Reading a nanobody interface, mutation by mutation

The nanobody covers a largely hydrophobic patch of helices, bordered by loops, strands and arginines, on an OmpR/PhoB-type domain-containing protein from a Gammaproteobacteria bacterium. Every structure and outcome here comes from computation, and none has been measured.

Target: MTQKEFDLALFMFRNIGRVVSRGHMLEMVWATSSKLNTRTVDTHMSRLRSKLAIDEQPLWRLSSIYRHGYRLERLEMQEQD

Starting nanobody: QVQLVESGGGLVQAGGSLRLSCAASGFTSDIVIMHWYRQAPGKEREWVAAISVVFGSPHYADSVKGRFTISRDNAKNTVYLQMNSLKPEDTAVYYCNVLAVDPRQESYEYWGQGTQVTVSS

Folding the sequences together gives this model.
Amino acid sequence: MTQKEFDLALFMFRNIGRVVSRGHMLEMVWATSSKLNTRTVDTHMSRLRSKLAIDEQPLWRLSSIYRHGYRLERLEMQEQD
Amino acid sequence: QVQLVESGGGLVQAGGSLRLSCAASGFTSDIVIMHWYRQAPGKEREWVAAISVVFGSPHYADSVKGRFTISRDNAKNTVYLQMNSLKPEDTAVYYCNVLAVDPRQESYEYWGQGTQVTVSS
Repeated sequence: MTQKEFDLALFMFRNIGRVVSRGHMLEMVWATSSKLNTRTVDTHMSRLRSKLAIDEQPLWRLSSIYRHGYRLERLEMQEQD
Repeated sequence: QVQLVESGGGLVQAGGSLRLSCAASGFTSDIVIMHWYRQAPGKEREWVAAISVVFGSPHYADSVKGRFTISRDNAKNTVYLQMNSLKPEDTAVYYCNVLAVDPRQESYEYWGQGTQVTVSS
């Protein structure tokens, strides 16, 4: 995992449950203008999802919210009878 | 109540080794990342190493890569920093930092009091 991938993961955990825009992620993780190409965010999120196997984690979900950004959530386990 | 207790600091000669420990207790939230930071006199606090509790992956600053190893004991919520090949420039107060998340999607960051590491030539 690269340093940028780690920085992005840390940022997402610090913003758990919130939808974070691609522009905001560029400013906070890459320290750059929101006018730059947001494809960098999408590429890093794809790499992060793969390298951390986040879709295999039963208590975590990383969602892409169309036109709004990304959200990392902590899921509660449901009780079984 | 939440507590972070660092230990294992001390005085060591250059080329020597130390093992720092940080014991985390009283957490009702999920610990997601445990960090080590350090602060030398007159400098800003700098990140040293981290381990993701959720994913188990260690990460290091370039200045310590290959010399320091972060690890954790899952059973005790304890993180360790094995510091080898120590240099005088590693002299600092070392701080444990924990990022935790509760079920209501709130994140919390906790700091220990620090442990002094002094590396003499």

Numbering runs sequentially along each chain, not by an antibody scheme. Mutations are always in the nanobody, and each variant is compared with the parent sequence, the best design so far.

1. Is the F55L variant a poorer binder than the parent sequence? Yes, it is predicted to be poorer. In CDR2, F55 rests against target F13, L52 and Q57. The smaller leucine may leave this patch underfilled, but the variant cannot be placed reliably on the target, so that is only an inference.

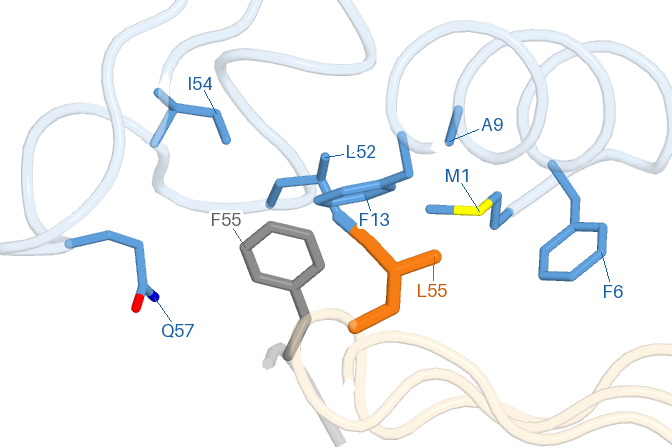
F55L near target F13, L52 and Q57, with the old side chain gray, the new one orange and target residues blue. Only one of the repeated predictions is pictured each time, with dashes for its possible hydrogen bonds; a bond that most other predictions lack is treated as absent in the text.

2. If D30E, S52F and F55L are adopted together, are they worth keeping? Yes, predicted binding improves, and this becomes the parent sequence. In CDR1, E30 preserves the salt bridge to target R74. In CDR2, S52 has no stable partner, whereas F52 reaches target F6, A9, F13 and L52, and L55 retains only target L52. The new ring plausibly makes up for the one removed, though no variant isolates its effect.

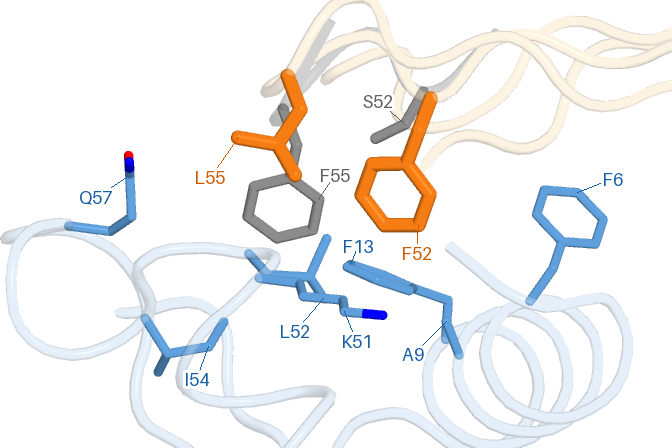
F55L and S52F near target F6, A9, F13 and L52.

3. If we introduce E109D, does binding go down? No, it holds steady in the prediction, and the parent sequence stays. Both acids at this CDR3 position form a salt bridge with target R14, suggesting that charge matters more than length.

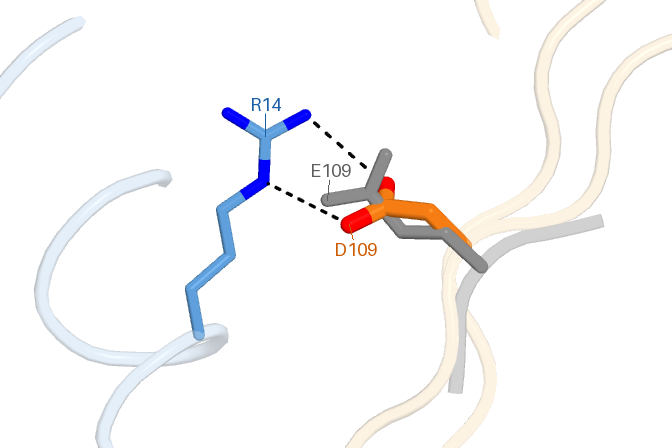
E109D beside target R14.

4. Are F52V, L99W and V101Y together likely to hurt the interaction? Yes, the predicted loss is large. In the parent sequence, F52 covers target F6, A9, F13 and L52. In CDR3, L99 meets target F13 and R14, and V101 meets target I16, W60 and R74. The variant has no trustworthy modelled position. Shrinking one side chain could leave a hollow and enlarging two could crowd the interface, but these causes cannot be separated.

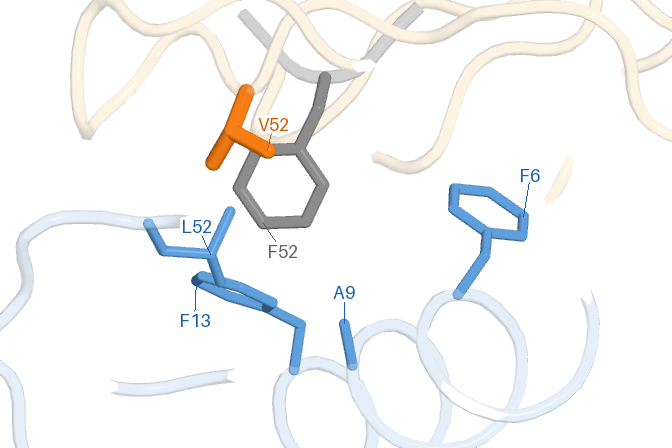
F52V near target F6, A9, F13 and L52.

5. Is the E106R variant a poorer binder? No, it is predicted to be equivalent, so E106 stays. This CDR3 residue only grazes target I16 with either charge, which probably explains why the reversal matters little.

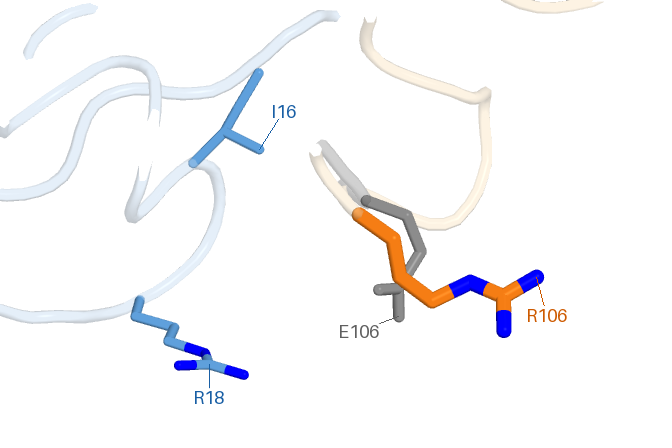
E106R near target I16 and R18.

6. Would E106I be worth keeping? Not especially; predicted binding barely changes, and it is set aside. Isoleucine loses even the faint contact with target I16. A hydrophobic side chain seems to offer nothing at this edge.

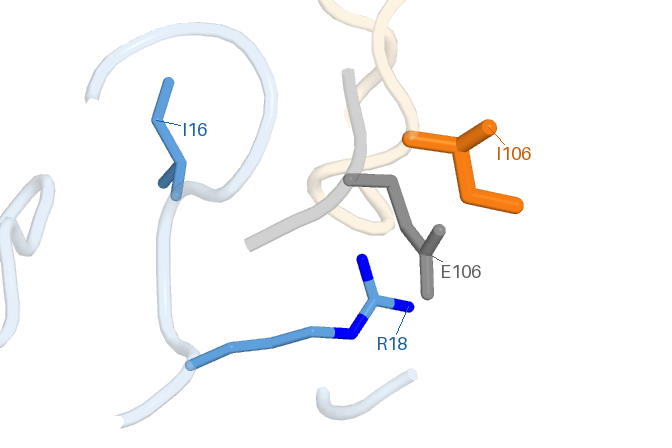
E106I near target I16 and R18.

7. If we introduce I33L, does binding drop? No, it is predicted to rise, and L33 joins the parent sequence. This CDR1 side chain shifts from target L10 to target F6. Framework W47 and Y60 gain backbone hydrogen bonds with target Q3 and M1 respectively, and W47 also meets target M1. Meanwhile the nanobody's V32, L99 and Q105 lose contacts with target F13, R14 and G17 respectively. Leucine's different branching may settle the nanobody toward the target's N-terminus.

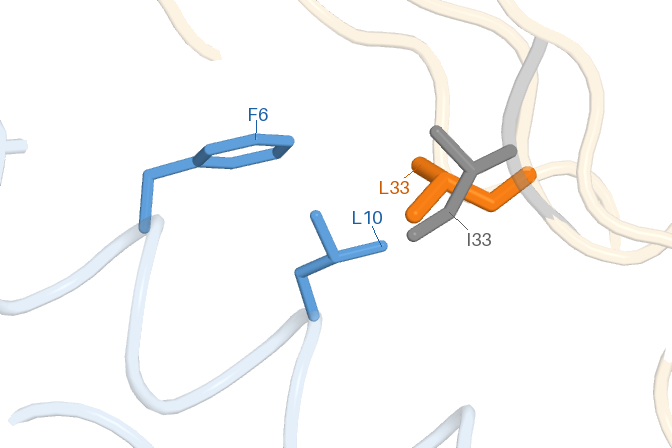
I33L beside target F6 and L10.

8. Is E109I likely to hurt the interaction? Yes, the prediction is far worse, with no reliable arrangement of the complex. Isoleucine cannot reproduce the salt bridge between E109 and target R14. Since aspartate is tolerated, losing the negative charge is the likely cause.

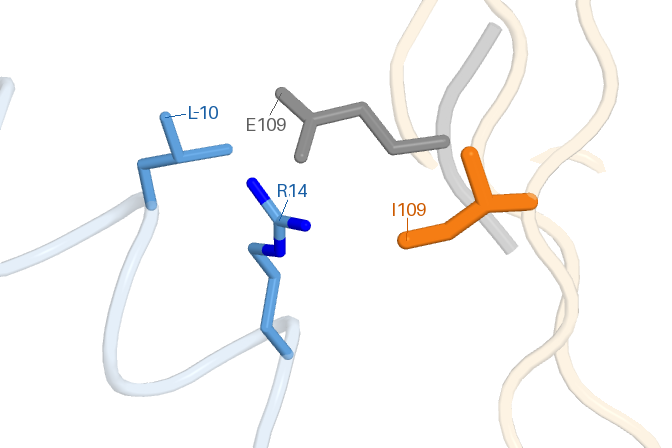
E109I near target L10 and R14.

9. Is the V101F variant a poorer binder? No, it is predicted to be better, and it becomes the parent sequence. V101 by now only brushes target I16, while the longer phenylalanine lies against it, a good match for this hydrophobic loop residue. The nanobody's V32 and L55 also gain contact with target F13, and S107 gains a hydrogen bond to that residue's backbone.

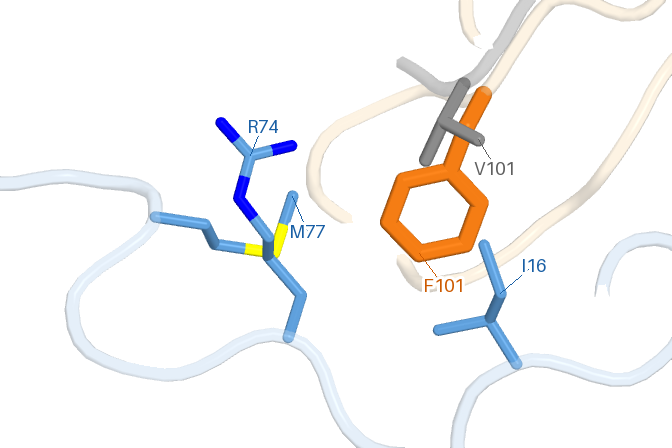
V101F near target I16, R74 and M77.

10. Would H59L be worth keeping? No, predicted binding declines. Both side chains at this CDR2 position touch target M1 and L52. Although the nanobody's D62 gains a hydrogen bond to the target M1 backbone, its W47, F52 and L55 lose contacts with target Q3, A9 and F13 respectively. Histidine may hold its neighbours in a better fit.

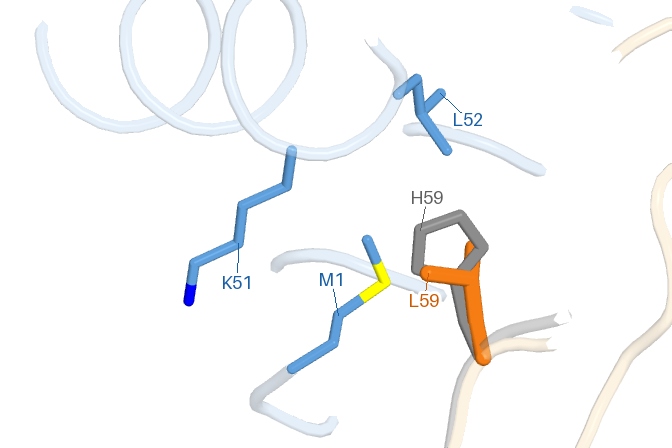
H59L near target M1, K51 and L52.

11. If we introduce L33M, L55I and S107M, does binding go down? Yes, it is predicted to fall sharply, and no dependable binding arrangement emerges. In the parent sequence, L33 touches target F6, and L55 sits among target F13, L52, Q57 and W60. S107, in CDR3, hydrogen-bonds to the backbone of target F13 and R14. Methionine lacks serine's hydroxyl, and the other mutations reshape hydrophobic contacts, so any of them could contribute.

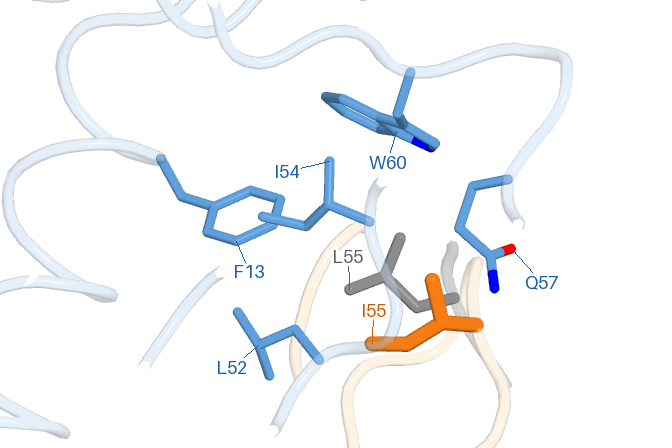
L55I near target F13, L52, Q57 and W60.

12. Is L55R likely to hurt the interaction? Yes, it is predicted to hurt. Leucine contacts target F13, L52, Q57 and W60, whereas arginine just skims target Q57. New contacts from the nanobody's V32, V54 and H59 apparently do not compensate. A long, charged side chain seems ill suited to this mostly hydrophobic spot.

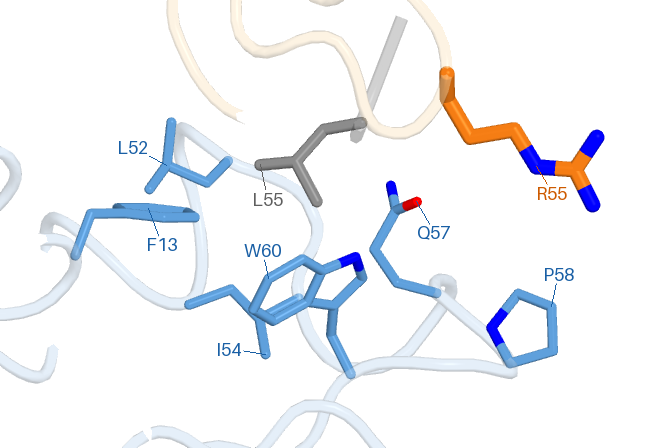
L55R near target F13, L52, Q57 and W60.

13. Is the P103L variant a poorer binder? No, it is predicted to be equivalent, and P103 stays. Neither side chain at this CDR3 position has a lasting contact with the target, so there seems little to gain or lose.

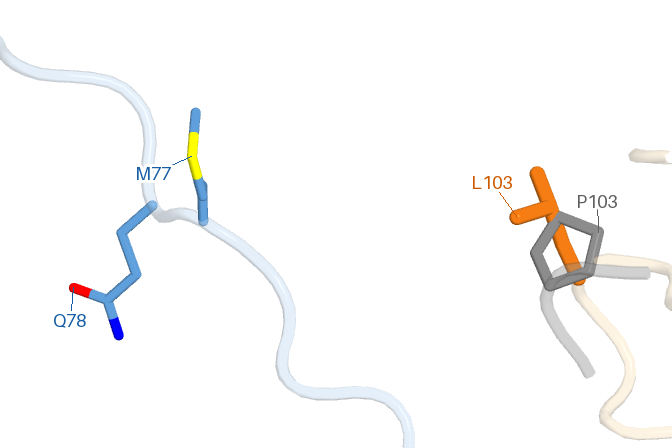
P103L near target M77 and Q78.

14. Would P58I be worth keeping? Yes, predicted binding improves, and I58 enters the parent sequence. Neither residue at this CDR2 position touches the target consistently, so direct contacts do not explain the result. Elsewhere, the nanobody's L33 gains target L10 and its V54 gains target F13. Removing proline's backbone constraint may let the loops settle differently.

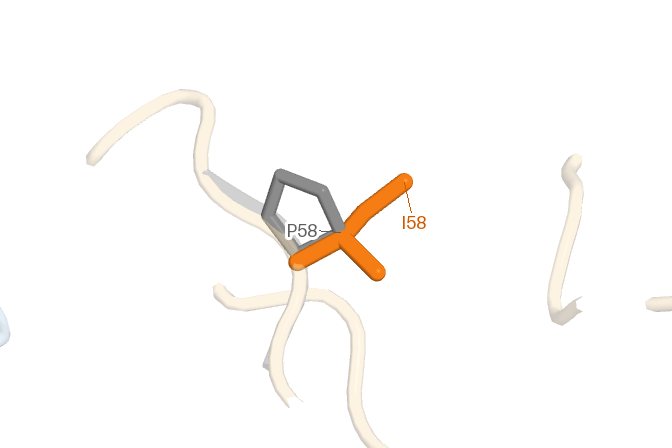
P58I, with no target residue close enough to be drawn.

15. If we introduce L33I, does binding drop? No, it holds steady in the prediction, and L33 stays. Leucine touches target F6 and L10, while isoleucine meets target F13 instead, and the nanobody's E106 gains a salt bridge with target R18. Leucine's earlier advantage therefore seems to depend on the surrounding sequence.

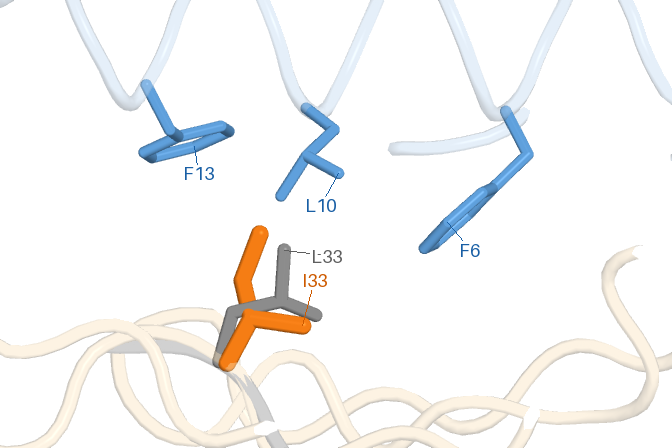
L33I near target F6, L10 and F13.

16. Are E30A, V32Q and E109D together likely to hurt the interaction? Yes, predicted binding is weaker. A30 loses the salt bridge to target R74. In CDR1, polar Q32 only brushes target F13 and I16, where valine rests against F13. D109 keeps its salt bridge to target R14, but the nanobody's S107 loses a hydrogen bond to the target F13 backbone, among other gains and losses. E109D alone made little difference in an earlier parent sequence, which points toward the CDR1 mutations without separating them.

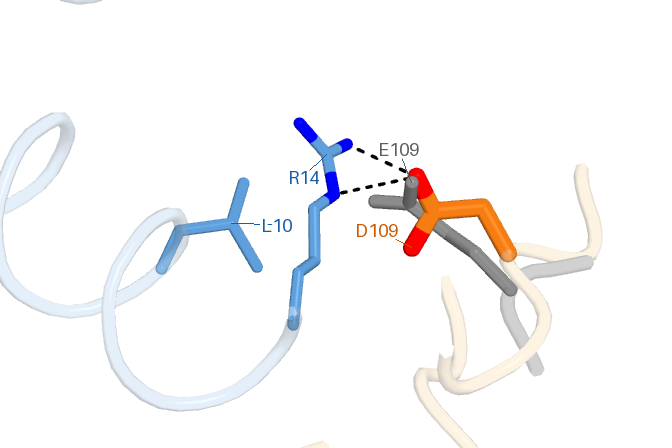
E109D near target L10 and R14.

The best design is variant 14, carrying D30E, I33L, S52F, F55L, P58I and V101F. It is predicted to bind far better than the starting nanobody, and its interface is modelled with confidence.

Final nanobody: QVQLVESGGGLVQAGGSLRLSCAASGFTSEIVLMHWYRQAPGKEREWVAAIFVVLGSIHYADSVKGRFTISRDNAKNTVYLQMNSLKPEDTAVYYCNVLAFDPRQESYEYWGQGTQVTVSS

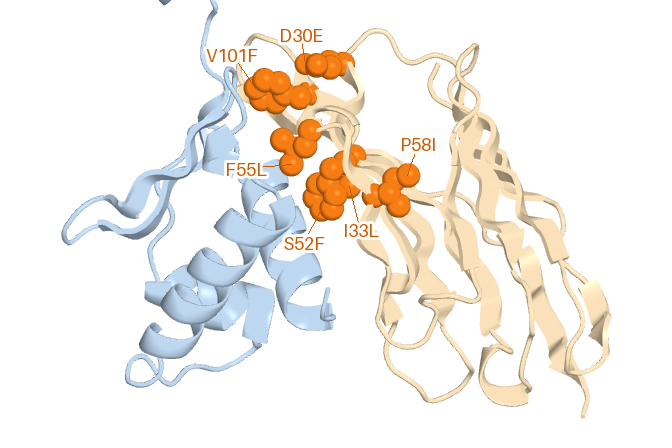
The whole final complex, with the target pale blue, the nanobody pale orange and side chains that differ from the start as orange spheres.

What does this target want from a binder? The predictions favor hydrophobic cover over target F6, A9, L10, F13 and L52. The nanobody supplies it with an aromatic ring at 52, aliphatic side chains at 32, 33, 54, 55 and 99, and phenylalanine at 101 reaching target I16. Leucine at 55 is favored only in designs that also carry F52 and E30. H59, W47 and Y60 hold the target's N-terminal end, and isoleucine at 58 appears to help indirectly.

Around this core, the predictions favor an acid at nanobody position 109 for target R14 and, less certainly, an acid at 30 for target R74 and serine at 107 for the target backbone. Positions 103 and 106 tolerate the mutations tried. The predictions argue against removing the charge at 109, putting arginine at 55 or replacing H59 with leucine, and they suggest caution when changing several well-fitted side chains at once.